A phenylalanine on the surface of the target, a cell wall hydrolase SleB domain-containing protein from Bacillota, meets all three helices of the 68-residue starting minibinder. The structures and binding effects described here are computed predictions, not measurements.

Target: MPRVKYKSSDIDLMARMMRAEAEGEGQQGMLYVGNVIVNRLKADCLDFRDLRTISDVIFQVQGGNYSFEAVQKGNLFYERARSVEKRLAKKNLDYWRDHPGKYALWYFNPYAPCPPTWYGQPYAGQFKNHCYYEPAAGTCDSVYSG

Starting binder: QGNYDLDSPEGLAAYLKEVVREQAKRSKSSAPAKAMEGVVELLRKALQDPEMDPDFREFIEIFLKNLQ

In silico complex, binder last:
Amino acid sequence: MPRVKYKSSDIDLMARMMRAEAEGEGQQGMLYVGNVIVNRLKADCLDFRDLRTISDVIFQVQGGNYSFEAVQKGNLFYERARSVEKRLAKKNLDYWRDHPGKYALWYFNPYAPCPPTWYGQPYAGQFKNHCYYEPAAGTCDSVYSG
Amino acid sequence: QGNYDLDSPEGLAAYLKEVVREQAKRSKSSAPAKAMEGVVELLRKALQDPEMDPDFREFIEIFLKNLQ
Repeated sequence: MPRVKYKSSDIDLMARMMRAEAEGEGQQGMLYVGNVIVNRLKADCLDFRDLRTISDVIFQVQGGNYSFEAVQKGNLFYERARSVEKRLAKKNLDYWRDHPGKYALWYFNPYAPCPPTWYGQPYAGQFKNHCYYEPAAGTCDSVYSG
Repeated sequence: QGNYDLDSPEGLAAYLKEVVREQAKRSKSSAPAKAMEGVVELLRKALQDPEMDPDFREFIEIFLKNLQ
């Protein structure tokens, strides 16, 4: 059973997003970004209550702006996904999750050491340039059970 | 409706029009359309860069034409 229900276009979209957000972080870094995308779809908590599909996650608008920089800055639209990103996207949708992305709902590059929290959210770890953050205990327990 | 070719600019544009339309409908808000207009404007400005890869330029030109 896959982690989330998805259709073939979700593989292609997620692969584009993983490439646009994390190609420079290597295949492992792209997998952690894919963890965040899937985790947001499953979370049903905090800012992520109304997300029902992969495209809802990727094209989420908050405060008039897209939640993901690759969408907001147009990077998502420049380059097609390669077969490698499509395979990684399918792994994420089907089963793959690991720390520091395993329970993460947020990540960013601070261009500095990772802050110990992000708006009160506990630090999950770092991979290359990205710092990952998990929901505080009791605020989104669904991400930890799924 | 889920049979869009996201590797083509026509398919990506058709897909995105549906995404934005559904978002606006669910939220009962113009915010999704306005957010996409901002991205469209940014992509149009990028097309003015003479150093843009010609294949990317062609992709984006067709994409934007079909997004209308």

That phenylalanine, F77, is surrounded by binder L12, L16, V39, L43, I60 and F63. Helix 1 also covers target F59, helix 2 runs past target Y66 and Y78, and helix 3 reaches target R80. Both chains have an F59. Each mutant is made from, and compared with, the parent sequence, meaning the best design so far.

## Mutant 1: positions 26 and 52

With R26->E in helix 1 and M52->L in a loop, the binder comes out far behind in the prediction. No reliable pose emerges. The original R26 forms a salt bridge with target D56, despite lying near target R52, while M52 only grazes target Y78. Glutamate may turn attraction to D56 into repulsion, though this pair alone cannot assign the blame.

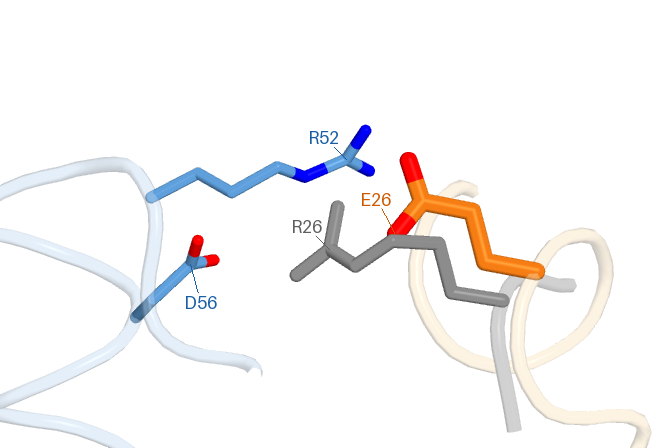
R26->E laid onto the parent's pose, with the old side chain gray, the new one orange and target R52 and D56 blue. In every panel, a dashed line is a polar contact in that particular model; only those that persist from model to model count as bonds in the text.

## Mutant 2: positions 36 and 60

M36->L in helix 2 and I60->S in helix 3 together come out far behind. Position 36 loses its backbone hydrogen bond to target Y66. Serine gives up the packing of I60 against target F77 and Y78, although binder F56 picks up Y78. A small polar residue probably covers these rings poorly, but either mutation could be responsible.

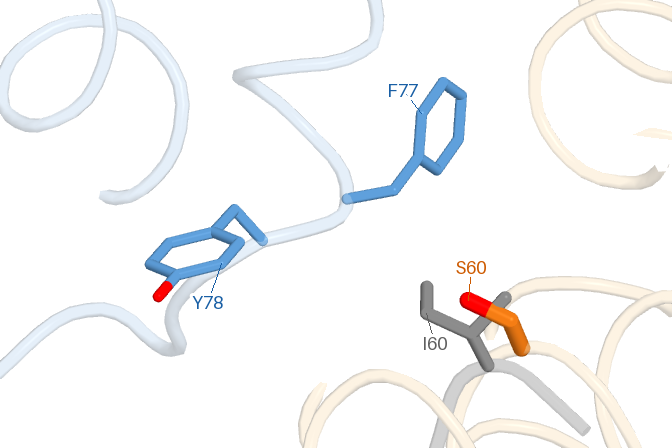
I60->S beside target F77 and Y78.

## Mutant 3: position 35

The prediction puts A35->G, in helix 2, far behind. Alanine rests against target V61 and Y66, whereas glycine hardly reaches Y66. Binder V19 and Q23 also lose contacts with target F59, as helix 1 gains others with target S9 and S55. Removing one methyl group may both leave a gap and loosen the helix, shifting the wider interface.

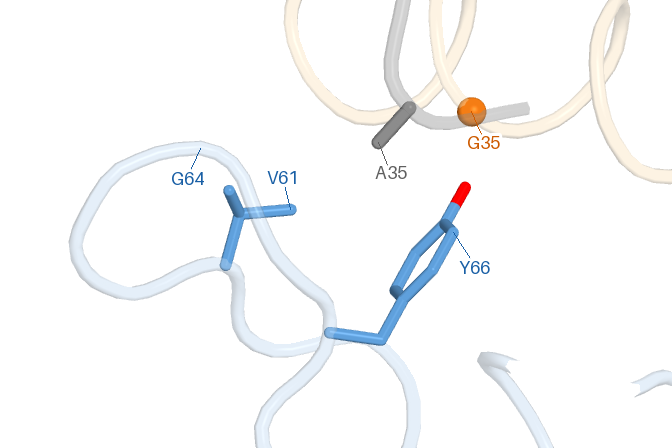
A35->G with target V61, G64 and Y66.

## Mutant 4: positions 36 and 63

Pairing M36->L with F63->I in helix 3 leaves the mutant far behind. The hydrogen bond to target Y66 disappears again, and I63 only brushes target F77, where phenylalanine packs against it. Binder I60 also loses target F77, and binder L43 loses target Y78. Poorer cover of these rings is a plausible cause, with neither mutation isolated.

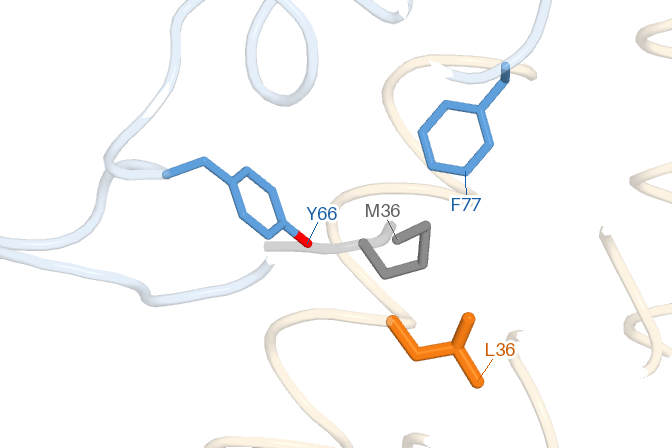
M36->L near target Y66 and F77.

## Mutant 5: positions 40 and 65

V40->I in helix 2 and K65->E in helix 3 come out about level with the parent sequence and are not kept. Neither position has a lasting target contact before or after, which may be why even a charge reversal is tolerated.

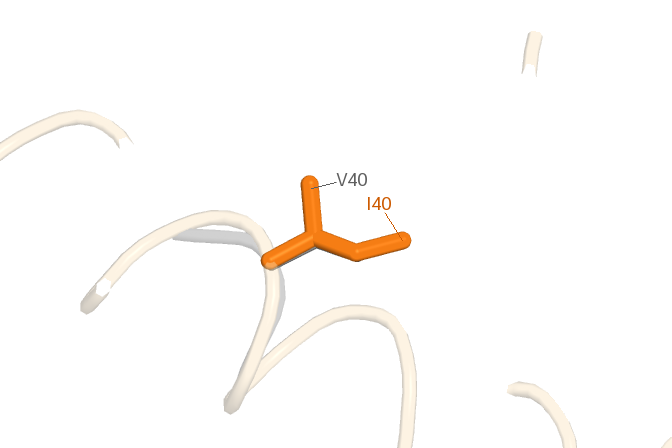
V40->I, with no target residue close enough to draw.

## Mutant 6: positions 7 and 59

A mutant carrying D7->E in the N-terminal loop and F59->W in helix 3 falls far behind in the prediction. E7 keeps the salt bridge to target K86, but loses the backbone hydrogen bond to target R80 and approaches the like charge of target D12. Tryptophan lies against target F77 instead of R80, and binder I60 loses F77. Repulsion and crowding could both contribute.

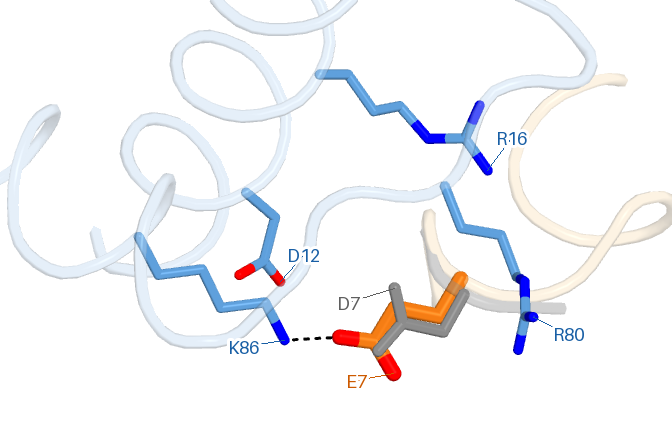
D7->E among target D12, R16, R80 and K86.

## Mutant 7: positions 2 and 23

G2->S in the N-terminal loop, with Q23->V in helix 1, comes out far behind. Position 2 gains only glancing contact with target S8 and S9. Q23 both packs against target F59 and hydrogen bonds to its backbone, while valine merely skims target S55 and D56. Losing glutamine's reach and amide seems the likelier cause, though it is not tested alone.

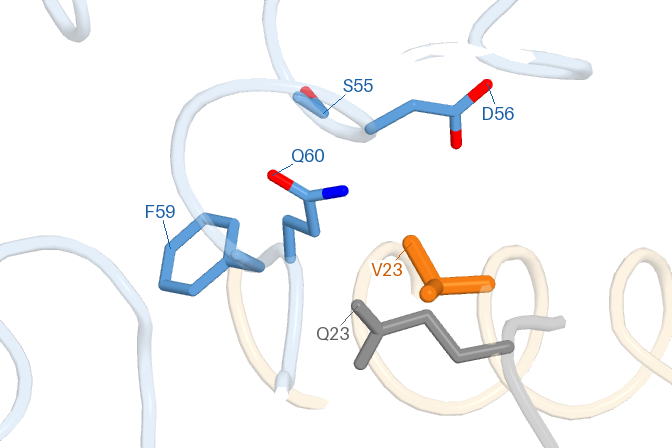
Q23->V with target S55, D56, F59 and Q60.

## Mutant 8: positions 23 and 39

Combining Q23->I with V39->F in helix 2 puts the binder far behind. It cannot be placed with confidence, so its new contacts are unknown. Isoleucine cannot supply glutamine's hydrogen bond to target F59, and phenylalanine may overfill the space V39 occupies among target Y66, Q72 and F77.

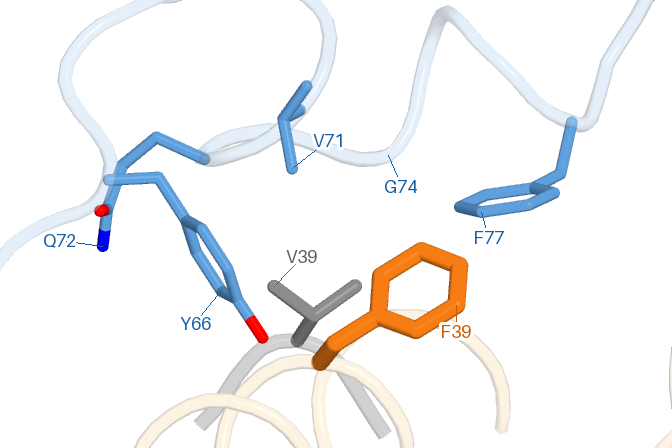
V39->F among target Y66, V71, Q72, G74 and F77.

## Mutant 9: position 36

On its own, M36->R comes out far behind in the prediction. The model finds no dependable pose. The original hydrogen bond to target Y66 uses the backbone of M36, so it does not directly explain a side-chain preference. Methionine's flexible, uncharged chain may simply suit this aromatic neighborhood better.

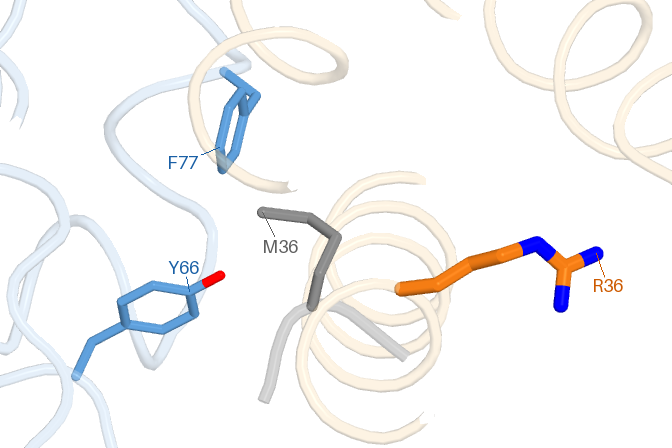
M36->R laid onto the parent's pose, beside target Y66 and F77.

## Mutant 10: position 52

M52->L alone finishes about even and is not carried forward. Its faint contact with target Y78 vanishes, while binder F56 settles against that ring. This tolerance points to R26->E as the main problem in the first mutant.

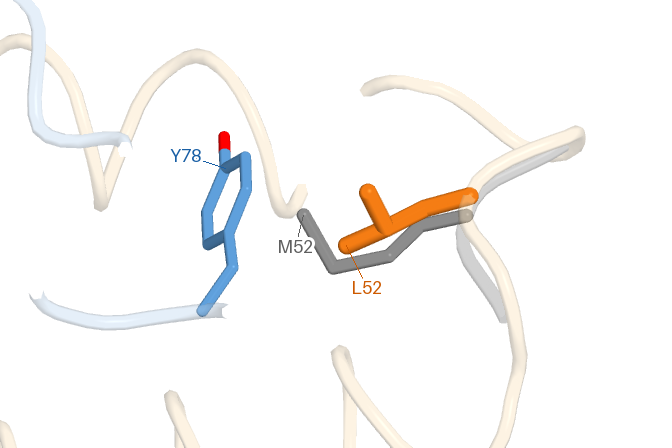
M52->L near target Y78.

## Mutant 11: position 3

N3->D, in the N-terminal loop, comes out ahead in the prediction and joins the parent sequence. Asparagine has no persistent target contact. Aspartate nestles against target S8 and S9, hydrogen bonding to both backbones and to the S9 side chain. These serines lie at the start of a helix, where exposed backbone NH groups often favor a carboxylate, a likely reason for the gain.

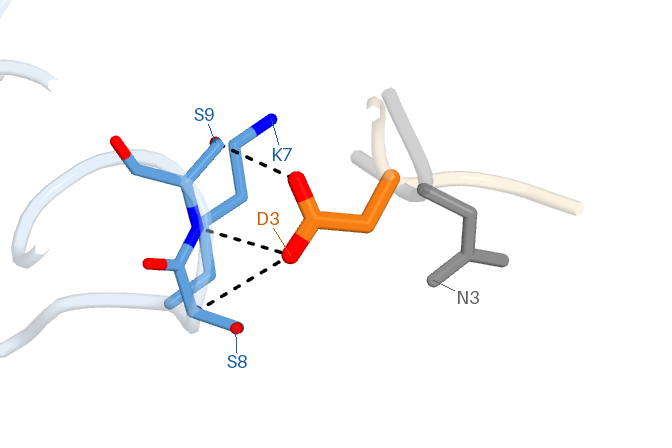
N3->D beside target K7, S8 and S9.

## Mutant 12: positions 3 and 15

D3->E together with Y15->Q in helix 1 comes out behind the new parent sequence. Glutamate retains the bonds to the backbone of target S8 and S9, and switches its side-chain partner from S9 to S8. Glutamine loses tyrosine's packing against target L13 and scarcely meets target S55. That lost hydrophobic contact may matter more, but the two effects are not separated.

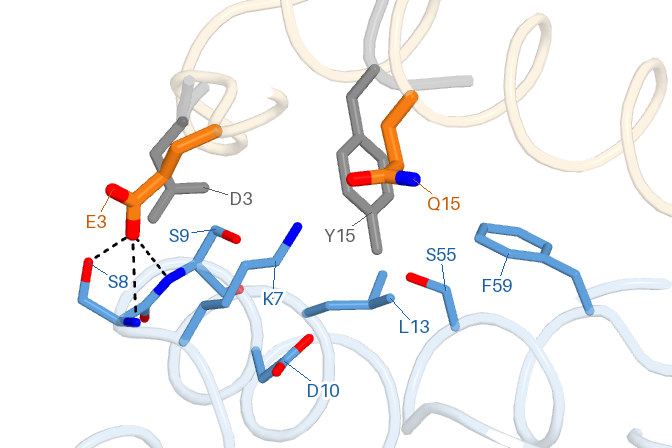
D3->E and Y15->Q with target residues including S8, S9, L13 and S55.

## Mutant 13: position 6

The loop mutation L6->F lands far behind. Phenylalanine preserves leucine's contacts with target D12, L13 and R16 and adds one with S9, but binder D3 loses both hydrogen bonds to that serine. The larger ring may crowd the loop, although these contact changes do not clearly explain so large a drop.

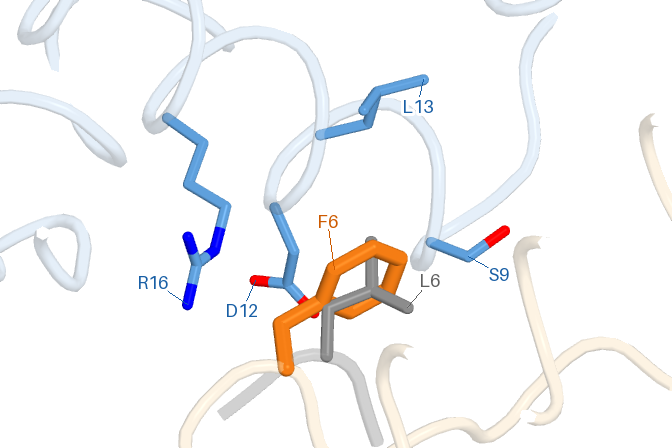
L6->F with target S9, D12, L13 and R16.

## Mutant 14: position 43

The prediction places L43->I, in helix 2, roughly level, so leucine stays. Isoleucine maintains the packing against target F77 and Y78 and adds G74, while binder Y15 gains a hydrogen bond to target S55. Either aliphatic shape appears to fit, and the extra contacts bring no clear advantage.

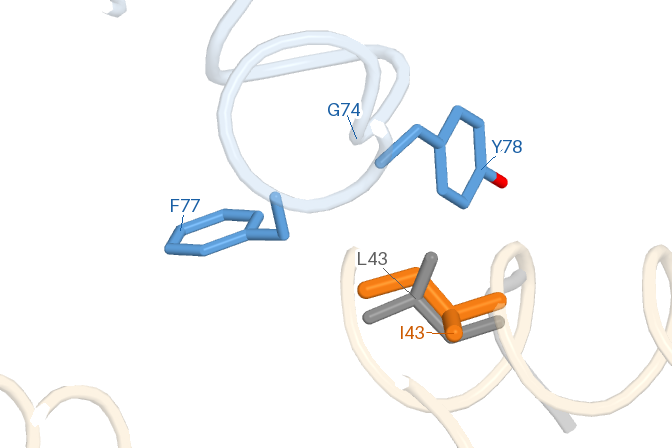
L43->I against target G74, F77 and Y78.

## Mutant 15: position 59

F59->I in the binder comes out far behind. Phenylalanine lies against target R80, whereas the mutant has no trustworthy pose. Isoleucine branches close to the backbone, which may shorten its reach or fit poorly in helix 3.

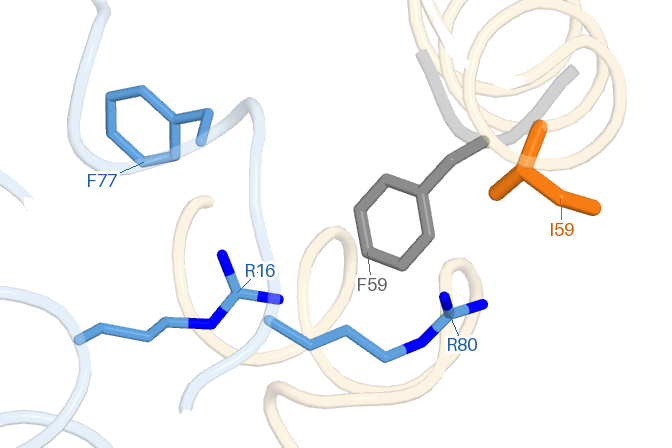
Binder F59->I laid onto the parent's pose, with target R16, F77 and R80.

## Mutant 16: positions 46 and 59

With A46->K in helix 2 and F59->L, the binder comes out ahead in the prediction, and both mutations are kept. Lysine packs against target Y78, which alanine only grazes in the parent sequence. Leucine keeps the contact with target R80 and also reaches Y78. Binder Y15, M36 and L43 gain contacts with target S55, F77 and G74 respectively, while D3 loses its hydrogen bonds to target S9. Better enclosure of Y78 may explain the gain, but neither mutation can take sole credit.

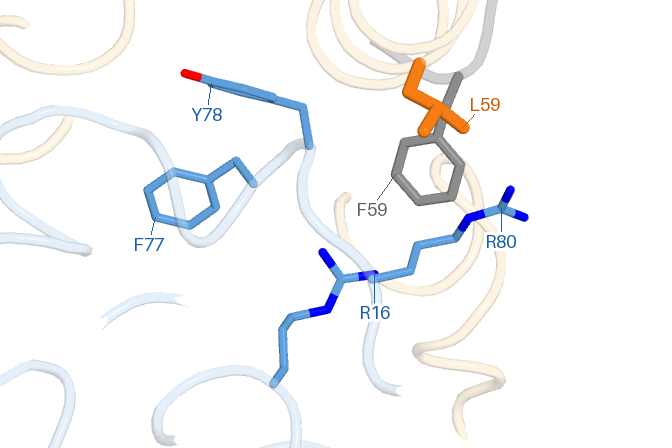
Binder F59->L with target R16, F77, Y78 and R80.

## Mutant 17: positions 39 and 59

V39->A plus the reversion L59->F comes out far behind. Alanine only brushes target Y66, Q72 and F77, where valine fits closely. The restored phenylalanine keeps target R80 but misses Y78. Binder M36 and L43 also lose target F77 and Y78 respectively, suggesting a looser fit to which either mutation may contribute.

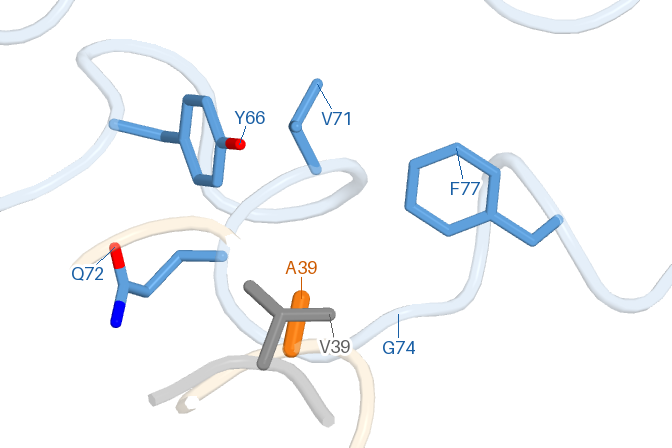
V39->A among target Y66, V71, Q72, G74 and F77.

## What this target wants

The best design in the prediction carries N3->D, A46->K and F59->L. It comes out ahead of the start, with a confidently modelled interface.

Final binder: QGDYDLDSPEGLAAYLKEVVREQAKRSKSSAPAKAMEGVVELLRKKLQDPEMDPDFRELIEIFLKNLQ

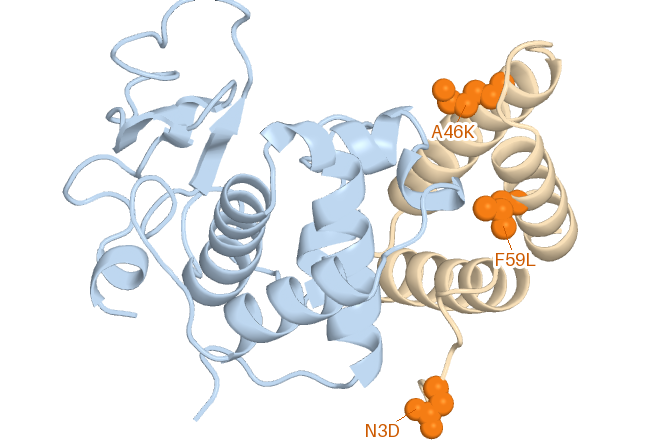
The final complex, with the target pale blue, the binder pale orange and side chains that differ from the start as orange spheres.

The predictions favor close hydrophobic cover of the target's aromatic residues. Binder L12, L16, M36, V39, L43 and F63 surround target F77, while L43, K46, F56, L59 and I60 enclose target Y78. Binder L16 and V19 cover target F59, and A35, M36 and V39 meet target Y66. Binder L6 and Y15 add packing against target L13.

Around this core, they favor binder Q23 for the backbone of target F59, R26 opposite target D56, and D7 opposite target K86. Aspartate is preferred to asparagine at binder position 3, although its bonds to target S9 do not persist in the final design. Binder positions 40, 52 and 65 tolerate the changes tried, and 43 accepts isoleucine.

The single mutations argue against glycine at 35, arginine at 36, phenylalanine at 6 and isoleucine at 59. With less certainty, the paired ones argue against an acid at 26, a branched hydrophobic residue at 23, a much larger or smaller residue at 39, leucine at 36, and glutamine at 15 or serine at 60.